# Editing a minibinder against MmcQ

The target was the MmcQ protein from Lactobacillaceae.

Target sequence: MITIKRETIFQYVADKYQAEPQYLWQKYPTYAVLRHPSNNKWFALMMTVPAENLGLSGDKQVEVMDIKLDPENIELLQNQKGFLPAYHMNKSHWLSIEIDQVDDEQTYKLLDNSFDLTSD

Starting binder sequence: SDLEDENEELRGELYILKSFLKQAKAKLRFNKRLDKTEPSPEVKRAIKSLKAEIKSLKKQIKETARKIQ

Here is the predicted structure of the unmutated complex.
Amino acid sequence: MITIKRETIFQYVADKYQAEPQYLWQKYPTYAVLRHPSNNKWFALMMTVPAENLGLSGDKQVEVMDIKLDPENIELLQNQKGFLPAYHMNKSHWLSIEIDQVDDEQTYKLLDNSFDLTSD
Amino acid sequence: SDLEDENEELRGELYILKSFLKQAKAKLRFNKRLDKTEPSPEVKRAIKSLKAEIKSLKKQIKETARKIQ
């Protein structure tokens, strides 16, 4: 389930934005950066992380995607189910999405918005 | 511009490296406490590995920061 969902997101960005996941750190093999082909800016960071690293209960692995978002919109979303303070990224300008806890339509809208915010 | 784009990418990378460093330091503090109360070969290996990782991360942070123009 989790593997299928991240691959669906990767197919979406490949089809729409011609962006491919890049794996930049050997120590973190699940960390995939999505960046604009045209300007190399990051618009998403996909990660598989232990729940405890996110302040969540349980001994499970969680699929988390960081996206860039205006601070006002972060403030609006940060208390809703499936949204967390940005893991590893600037918490003032990025937000973490538990991709298994947020519906697909909202996830794609936020991903598209992040792409737009990082466009030239 | 291309320069501003490269700088922004480097700042993003710098930010995540600092986050990795913060996490490694926290793990080191935890294992040092454990070494005092429940020492084990596993804990001692973790301490050694974390010290090496922190050194490497500090070097990477310095090199990445130097590239920002």
């Amino acid at each position: 389930m989790i593997t299928i969902k991240r691959e669906t997101i990767f197919q979406y960005v490949a089809d729409k934005y011609q962006a491919e996941p890049q794996y930049l750190w050997q120590k973190y093999p699940t960390y995939a950066v999505l960046r604009h082909p045209s300007n190399n800016k990051w618009f998403a960071l996909m990660m598989t992380v232990p729940a405890e690293n996110l302040g969540l209960s349980g001994d499970k692995q969680v699929e988390v995607m960081d996206i860039k978002l205006d601070p006002e919109n972060i403030e609006l979303l940060q208390n809703q189910k499936g949204f967390l303070p940005a893991y590893h990224m600037n918490k003032s300008h990025w937000l973490s999405i538990e991709i298994d806890q947020v519906d697909d339509e909202q996830t794609y809208k936020l991903l598209d918005n992040s792409f737009d915010l990082t466009s030239d | 511009s291309d320069l501003e784009d490269e700088n922004e990418e480097l700042r993003g990378e710098l930010y995540i490296l600092k986050s990795f460093l913060k996490q490694a330091k926290a793990k080191l503090r935890f294992n040092k406490r454990l070494d005092k109360t429940e020492p084990s070969p596993e804990v001692k290996r973790a301490i050694k590995s974390l010290k090496a990782e922190i050194k490497s991360l500090k070097k990477q942070i310095k090199e990445t920061a130097r590239k920002i123009q």

All structures, and every gain, loss or neutral effect described here, were computed rather than measured.

## Step 1: p.Gln23His

Relative to the starting design, p.Gln23His was predicted to be neutral for binding. Gln23, in the binder's first helix, had only grazed target Tyr28, Asn53, Tyr87 and His88, and histidine merely brushed Tyr28. Neither side chain packed firmly, and the starting sequence remained the working design.

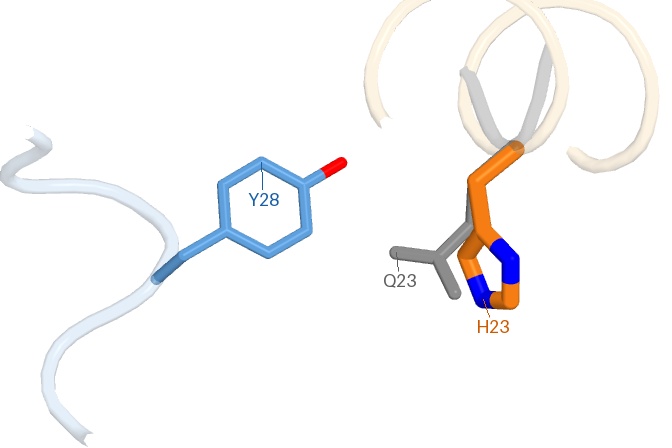
The p.Gln23His edit beside target Tyr28, with the old side chain in gray, the new one in orange and target residues in blue. The close-ups each come from a single predicted structure, whose polar contacts are dashed; the discussion ignores those that don't recur across predictions.

## Step 2: p.Tyr15Arg + p.Ile16Asn

Modelled engagement of the target by the p.Tyr15Arg + p.Ile16Asn variant waned. In the first helix, binder Tyr15 had rested on target His88 and Met89, and binder Ile16 on target Trp25 and His88. The variant could not be placed reliably. Charged and polar replacements may have suited this largely aromatic surface poorly, although their effects were not separated.

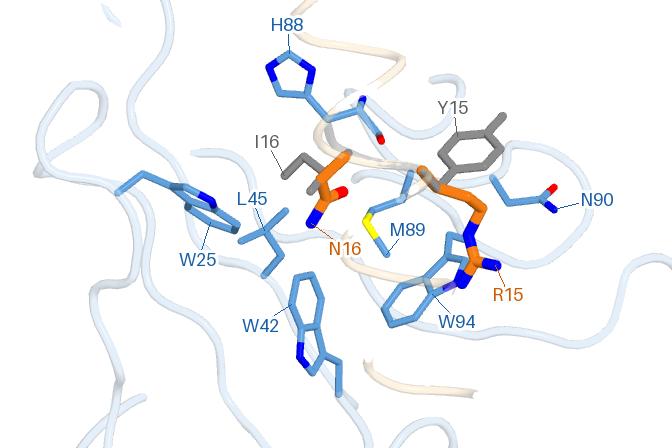
The p.Tyr15Arg + p.Ile16Asn variant overlaid on the earlier pose, near target Trp25, His88 and Met89.

## Step 3: p.Glu8Gly + p.Glu53Met

The p.Glu8Gly + p.Glu53Met variant was predicted to be a worse binder than the working design. Binder Glu8, in the first helix, had formed a salt bridge with target Lys68, and binder Glu53, in the second, another with target Lys27. No dependable complex emerged. Neither replacement could pair with a positive charge, and glycine may also have loosened the helix.

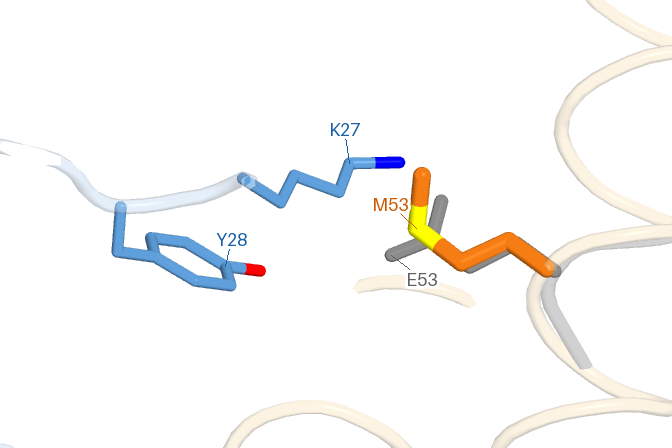
The p.Glu53Met edit overlaid on the earlier pose, beside target Lys27 and Tyr28.

## Step 4: p.Gln23Met

With p.Gln23Met, computed affinity for the target was raised. Where glutamine had made only glancing contacts, methionine packed against target Tyr28 and His88. Its flexible, nonpolar chain probably settled on these rings more readily than glutamine or histidine could. This variant became the working design.

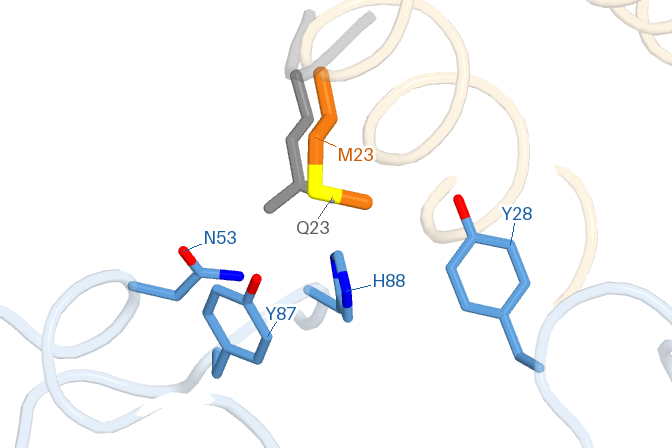
The p.Gln23Met edit among target Tyr28, Asn53, Tyr87 and His88.

## Step 5: p.Glu9Leu + p.Glu13Trp

The pair p.Glu9Leu + p.Glu13Trp was expected to be highly detrimental to binding. In the working design's first helix, Glu9 had formed a salt bridge with target Arg35 and leaned on target Asn40, while binder Glu13 lay against target Trp42. The variant's position was uncertain. Lost charge pairing, the bulk of tryptophan, or both could have been responsible.

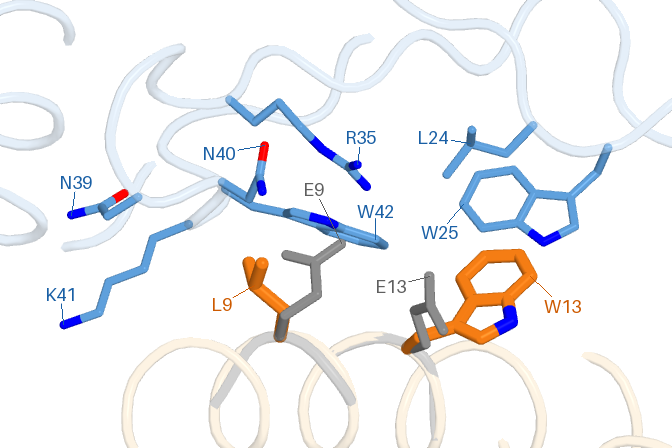
The p.Glu9Leu + p.Glu13Trp variant overlaid on the earlier pose, near target Arg35, Asn40 and Trp42.

## Step 6: p.Phe20Tyr

Predicted engagement waned sharply with p.Phe20Tyr. Phe20, in the binder's first helix, had nestled among target Trp25, Tyr28, Tyr31 and His88. Tyrosine added only a hydroxyl, yet no convincing binding mode was found. This aromatic cluster may have offered the group neither room nor a hydrogen-bond partner.

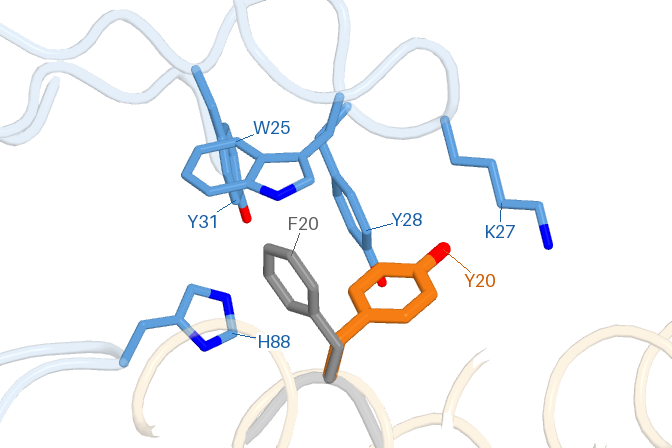
The p.Phe20Tyr variant overlaid on the earlier pose, among target Trp25, Tyr28, Tyr31 and His88.

## Step 7: p.Ser19His + p.Phe20Glu

The p.Ser19His + p.Phe20Glu variant was modelled as a worse binder than the working design. Binder Ser19 had packed against and hydrogen-bonded to target His88; histidine kept that packing but also lay on target Tyr28 and bonded to it instead. Binder Glu20 rested on target Lys27 and Tyr28, giving up phenylalanine's other aromatic partners.

The binder also shifted. Its Asp2 and Asp5 gained salt bridges to target Lys41 and Lys68, respectively, although Asp2 approached the like-charged target Asp120. Binder Glu9 lost its bridge to target Arg35, and binder Tyr15 left target Met89 and Asn90. The gains apparently did not cover the losses.

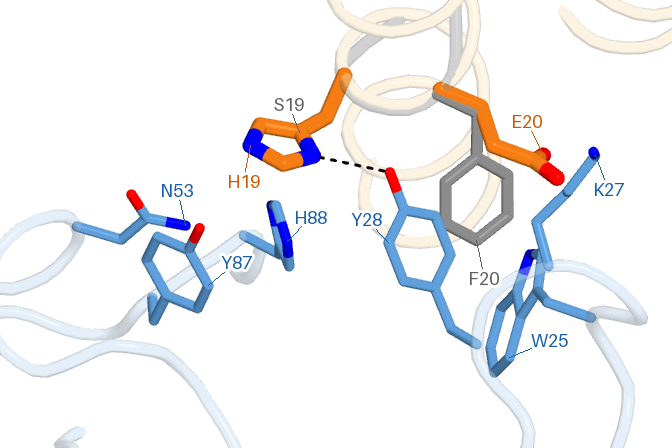
The p.Ser19His + p.Phe20Glu edits near target Lys27, Tyr28 and His88, with the old binder overlaid on the new pose.

## Step 8: p.Phe20Glu

With p.Phe20Glu alone, computed affinity was greatly lowered. Phenylalanine's packing in the target's aromatic cluster was removed, and no reliable arrangement replaced it. A carboxylate was probably a poor substitute for the ring, though the milder loss in step 7 suggested that its cost depended on nearby binder residues.

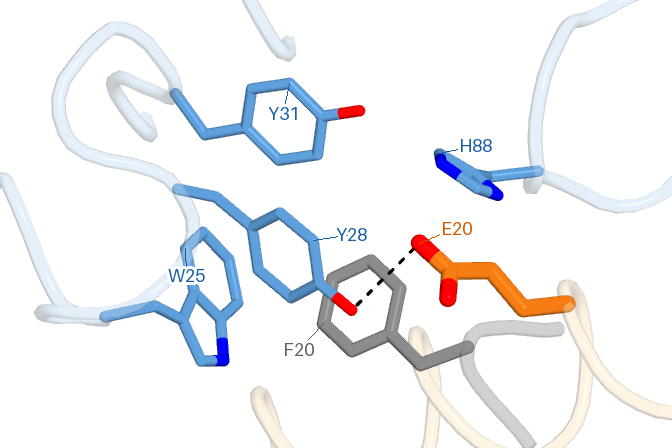
The p.Phe20Glu edit among target Trp25, Tyr28, Tyr31 and His88.

## Step 9: p.Ile16Asp

The edit p.Ile16Asp was predicted to be severely detrimental to binding. In the working design, Ile16 had sat against target Trp25, Trp42 and His88. The variant had no well-defined placement, plausibly because a short, charged side chain would have had to shed water while covering little of these rings.

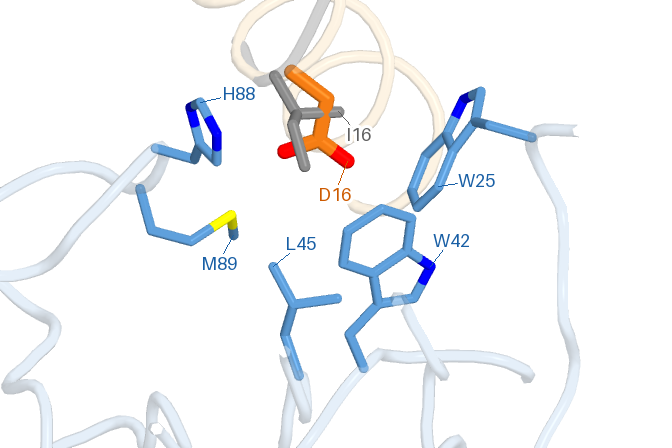
The p.Ile16Asp variant overlaid on the earlier pose, near target Trp25, Trp42 and His88.

## Step 10: p.Ile16Leu

Modelled engagement by the p.Ile16Leu variant waned. Leucine matched isoleucine in size and nonpolar character, but its contacts with target Trp25, Trp42 and His88 could not be established with confidence. Shape, including where the side chain branched, therefore seemed to matter as well.

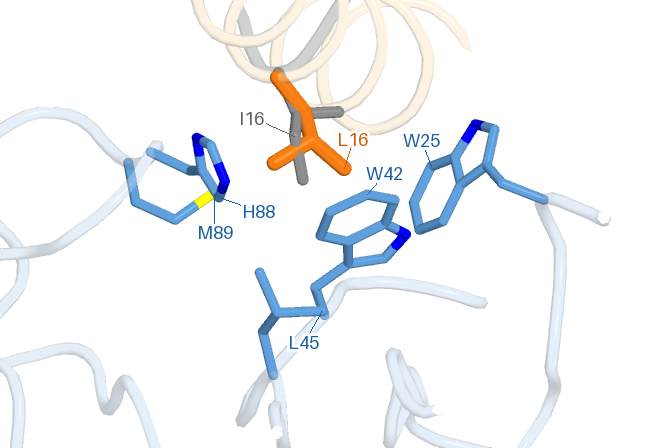
The p.Ile16Leu edit beside target Trp25, Trp42 and His88.

## Step 11: p.Ser19Asn + p.Phe20Leu

The p.Ser19Asn + p.Phe20Leu variant was expected to be a far worse binder than the working design. No trustworthy complex was obtained. Asparagine may have disturbed serine's hydrogen bond to target His88, and leucine lacked the flat ring that had met target Trp25, Tyr28 and Tyr31. Neither edit was tested alone.

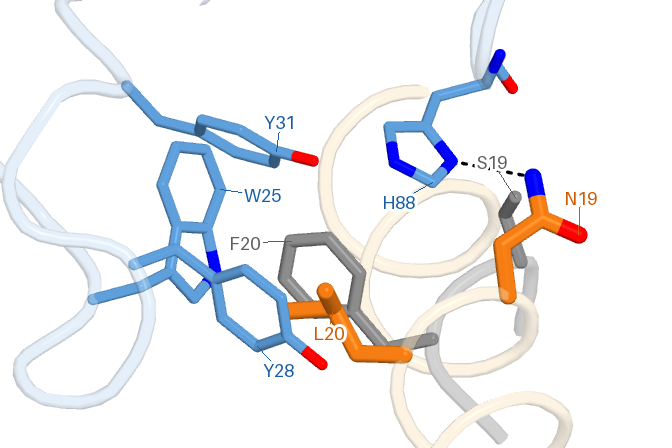
The p.Ser19Asn + p.Phe20Leu edits near target Trp25, Tyr28, Tyr31 and His88.

## Step 12: p.Phe20Trp

With p.Phe20Trp, predicted affinity fell steeply. The variant could not be seated confidently on the target rings that had surrounded phenylalanine, perhaps because the indole was too large. Together with the tyrosine result, this suggested that aromatic character alone was insufficient.

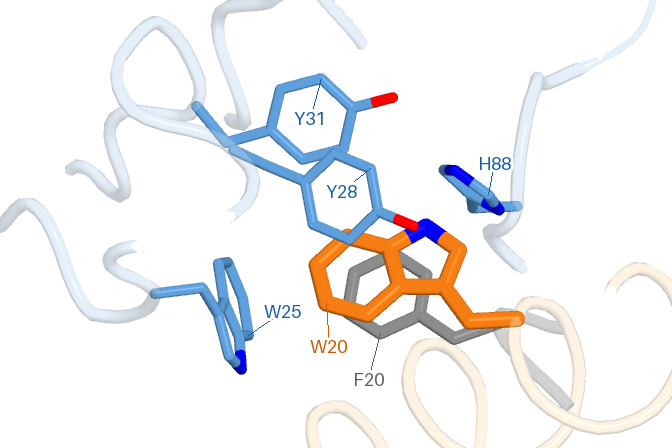
The p.Phe20Trp edit among target Trp25, Tyr28, Tyr31 and His88.

## Step 13: p.Glu53Tyr

The edit p.Glu53Tyr was computed to be about neutral for binding. Tyrosine lay against target Lys27, as glutamate had in the working design, while binder Met23 lost its packing with target Tyr28. This second-helix position appeared not to require a negative charge, but the edit was not carried forward.

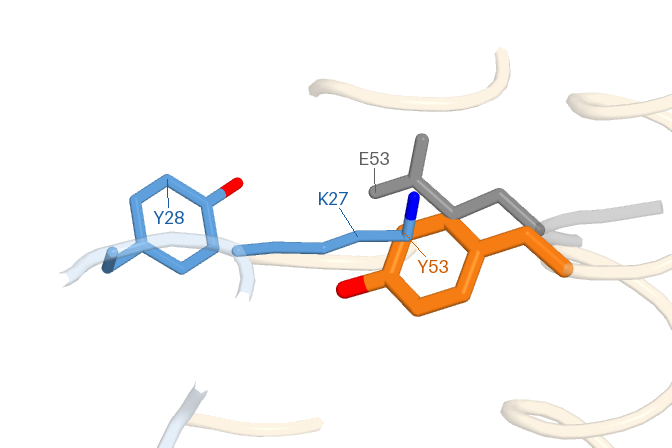
The p.Glu53Tyr edit beside target Lys27 and Tyr28.

## Step 14: p.Ile16Met

Predicted engagement weakened with p.Ile16Met. Methionine retained isoleucine's contacts with target Trp25, Trp42 and His88 and also reached target Tyr31 and Leu45, while binder Met23 came away from target Tyr28. That loss, or the cost of ordering a flexible chain, may have outweighed the wider reach; the contacts alone did not settle it.

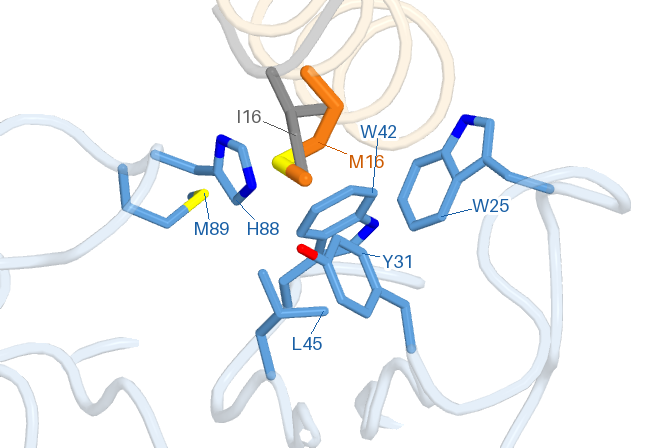
The p.Ile16Met edit among target Trp25, Tyr31, Trp42, Leu45 and His88.

## Step 15: p.Phe20Gln

The p.Phe20Gln variant was modelled as a much poorer binder than the working design. Its placement was unresolved. A polar amide presumably could not reproduce phenylalanine's broad contact with the target's aromatic cluster, even without the burden of a charge.

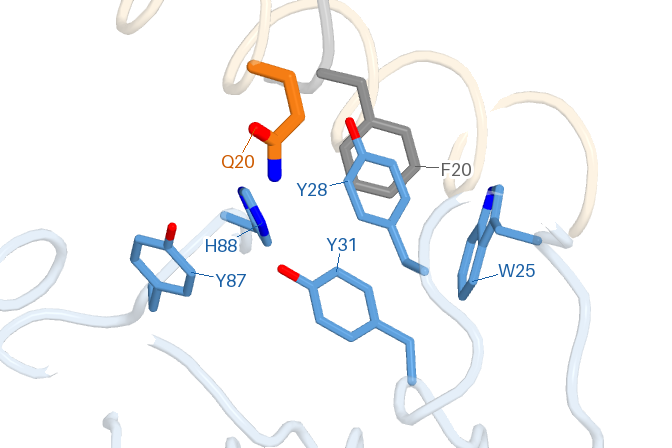
The p.Phe20Gln edit near target Trp25, Tyr28, Tyr31 and His88.

## Step 16: p.Ser19Leu + p.Phe20Thr

With p.Ser19Leu + p.Phe20Thr, expected affinity was greatly lowered. Leucine's side chain could not make serine's hydrogen bond to target His88, and threonine was probably too short to span target Trp25, Tyr28 and Tyr31. Without a credible complex or the single variants, the loss could not be apportioned.

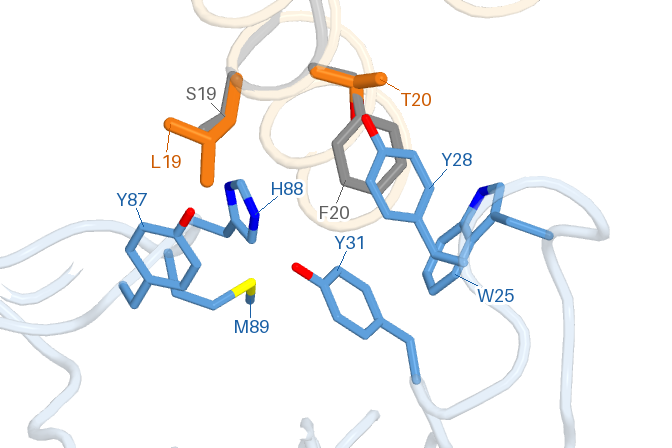
The p.Ser19Leu + p.Phe20Thr variant overlaid on the earlier pose, near target Trp25, Tyr28, Tyr31 and His88.

## Step 17: p.Ile16Gln

The edit p.Ile16Gln was predicted to be strongly detrimental to binding. It put an amide where isoleucine had met target Trp25, Trp42 and His88, and left the binding mode in doubt. Both polar single replacements here fared worse than leucine or methionine, consistent with a site that preferred nonpolar side chains.

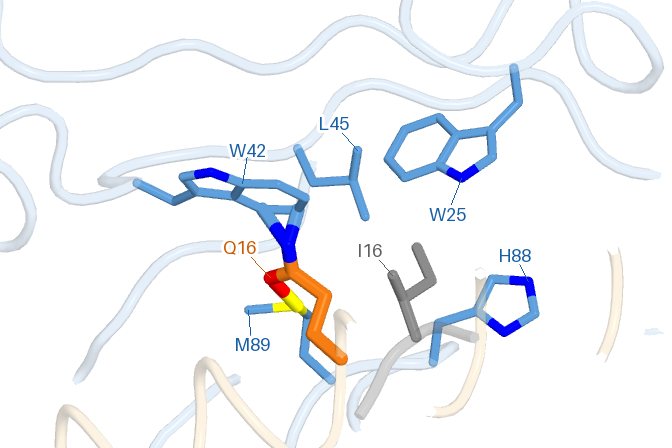
The p.Ile16Gln edit beside target Trp25, Trp42 and His88.

## Step 18: p.Tyr15Ala + p.Phe20Glu

Modelled engagement by the p.Tyr15Ala + p.Phe20Glu variant intensified greatly. Binder Tyr15 had packed against target His88, Met89 and Asn90, whereas alanine only skimmed His88. Binder Glu20 lay against target Trp25, Lys27 and Tyr28 and hydrogen-bonded to the backbone of target Gln26 and Lys27.

The binder shifted, with the same changes in charge pairing at its Asp2, Asp5 and Glu9 as in step 7, and its Ser19 lost both packing and hydrogen bonding to target His88. Because p.Phe20Glu alone had been very unfavorable, the gain pointed to p.Tyr15Ala. Removing the bulky ring may have let the helix settle into a better position. This variant, still carrying Met23, became the working design.

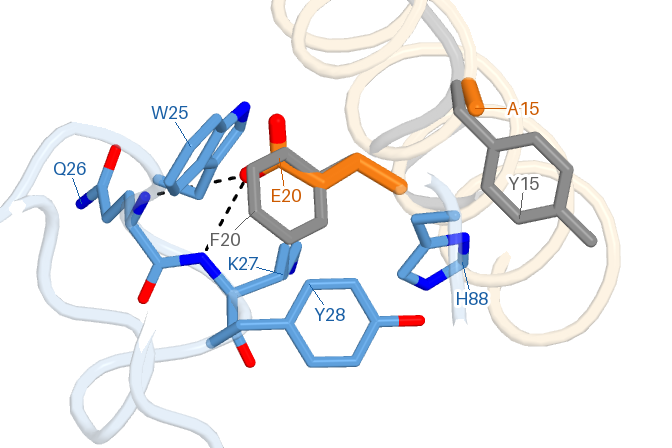
The p.Tyr15Ala + p.Phe20Glu edits near target Trp25, Gln26, Lys27, Tyr28 and His88, with the old binder overlaid on the new pose.

## Step 19: p.Glu20Phe

The p.Glu20Phe variant was predicted to be a better binder than the working design. Phenylalanine gave up glutamate's backbone hydrogen bonds and packed against target Trp25, Tyr28 and Tyr31, probably a better match for these rings. Binder Glu8 gained a hydrogen bond to target Asn90, binder Glu13 moved from target Trp25 to Trp42, and binder Ile16 exchanged target Tyr28 for Leu45. Binder Ser19 lost a hydrogen bond to target Tyr28. Glutamate had apparently been tolerated alongside Ala15 rather than preferred, and the reversion was kept.

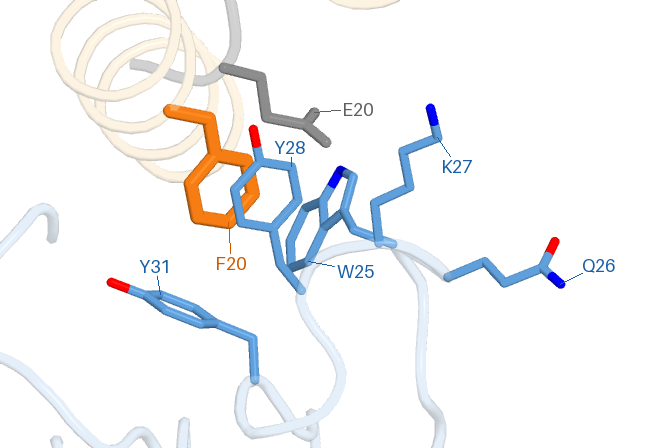
The p.Glu20Phe edit among target Trp25, Gln26, Lys27, Tyr28 and Tyr31.

## The resulting design: p.Tyr15Ala + p.Gln23Met

The best design overall carried p.Tyr15Ala + p.Gln23Met. Its interface was modelled with confidence, and it was predicted to bind far better than the start. It differed from the step 4 design only at position 15, which isolated the benefit of alanine.

Final binder sequence: SDLEDENEELRGELAILKSFLKMAKAKLRFNKRLDKTEPSPEVKRAIKSLKAEIKSLKKQIKETARKIQ

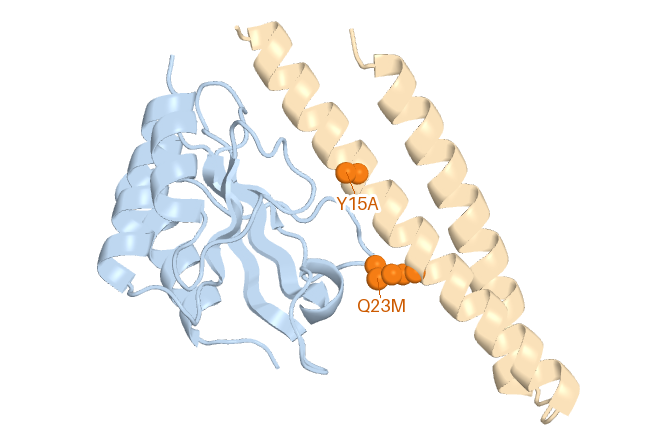
The final complex, with the target in pale blue, the binder in pale orange and the side chains of p.Tyr15Ala + p.Gln23Met as orange spheres.

The predictions favored a first helix presenting closely fitted nonpolar side chains to the target's aromatic loop residues. Binder Ile16 met target Trp25, Tyr31, Leu45 and His88; binder Phe20 met target Trp25, Tyr28 and Tyr31; and binder Met23 extended the patch at target Tyr28. At binder position 15, beside target His88, small alanine was preferred to tyrosine despite touching less of the target.

Acidic residues completed the modelled interface. Binder Asp2 and Asp5 paired with target Lys41, and Asp5 also with target Lys68. Binder Glu8 hydrogen-bonded to target Asn90, His93 and Trp94, while binder Glu9 and Glu13 lay on target Trp42. None of these was edited alone, so their separate worth remained uncertain. Binder position 53, against target Lys27, accepted either glutamate or tyrosine when tested.

The predictions argued against stripping the glutamates in the pairs tried, against polar or differently shaped side chains at binder position 16, and against every replacement tried for binder Phe20, even other aromatics.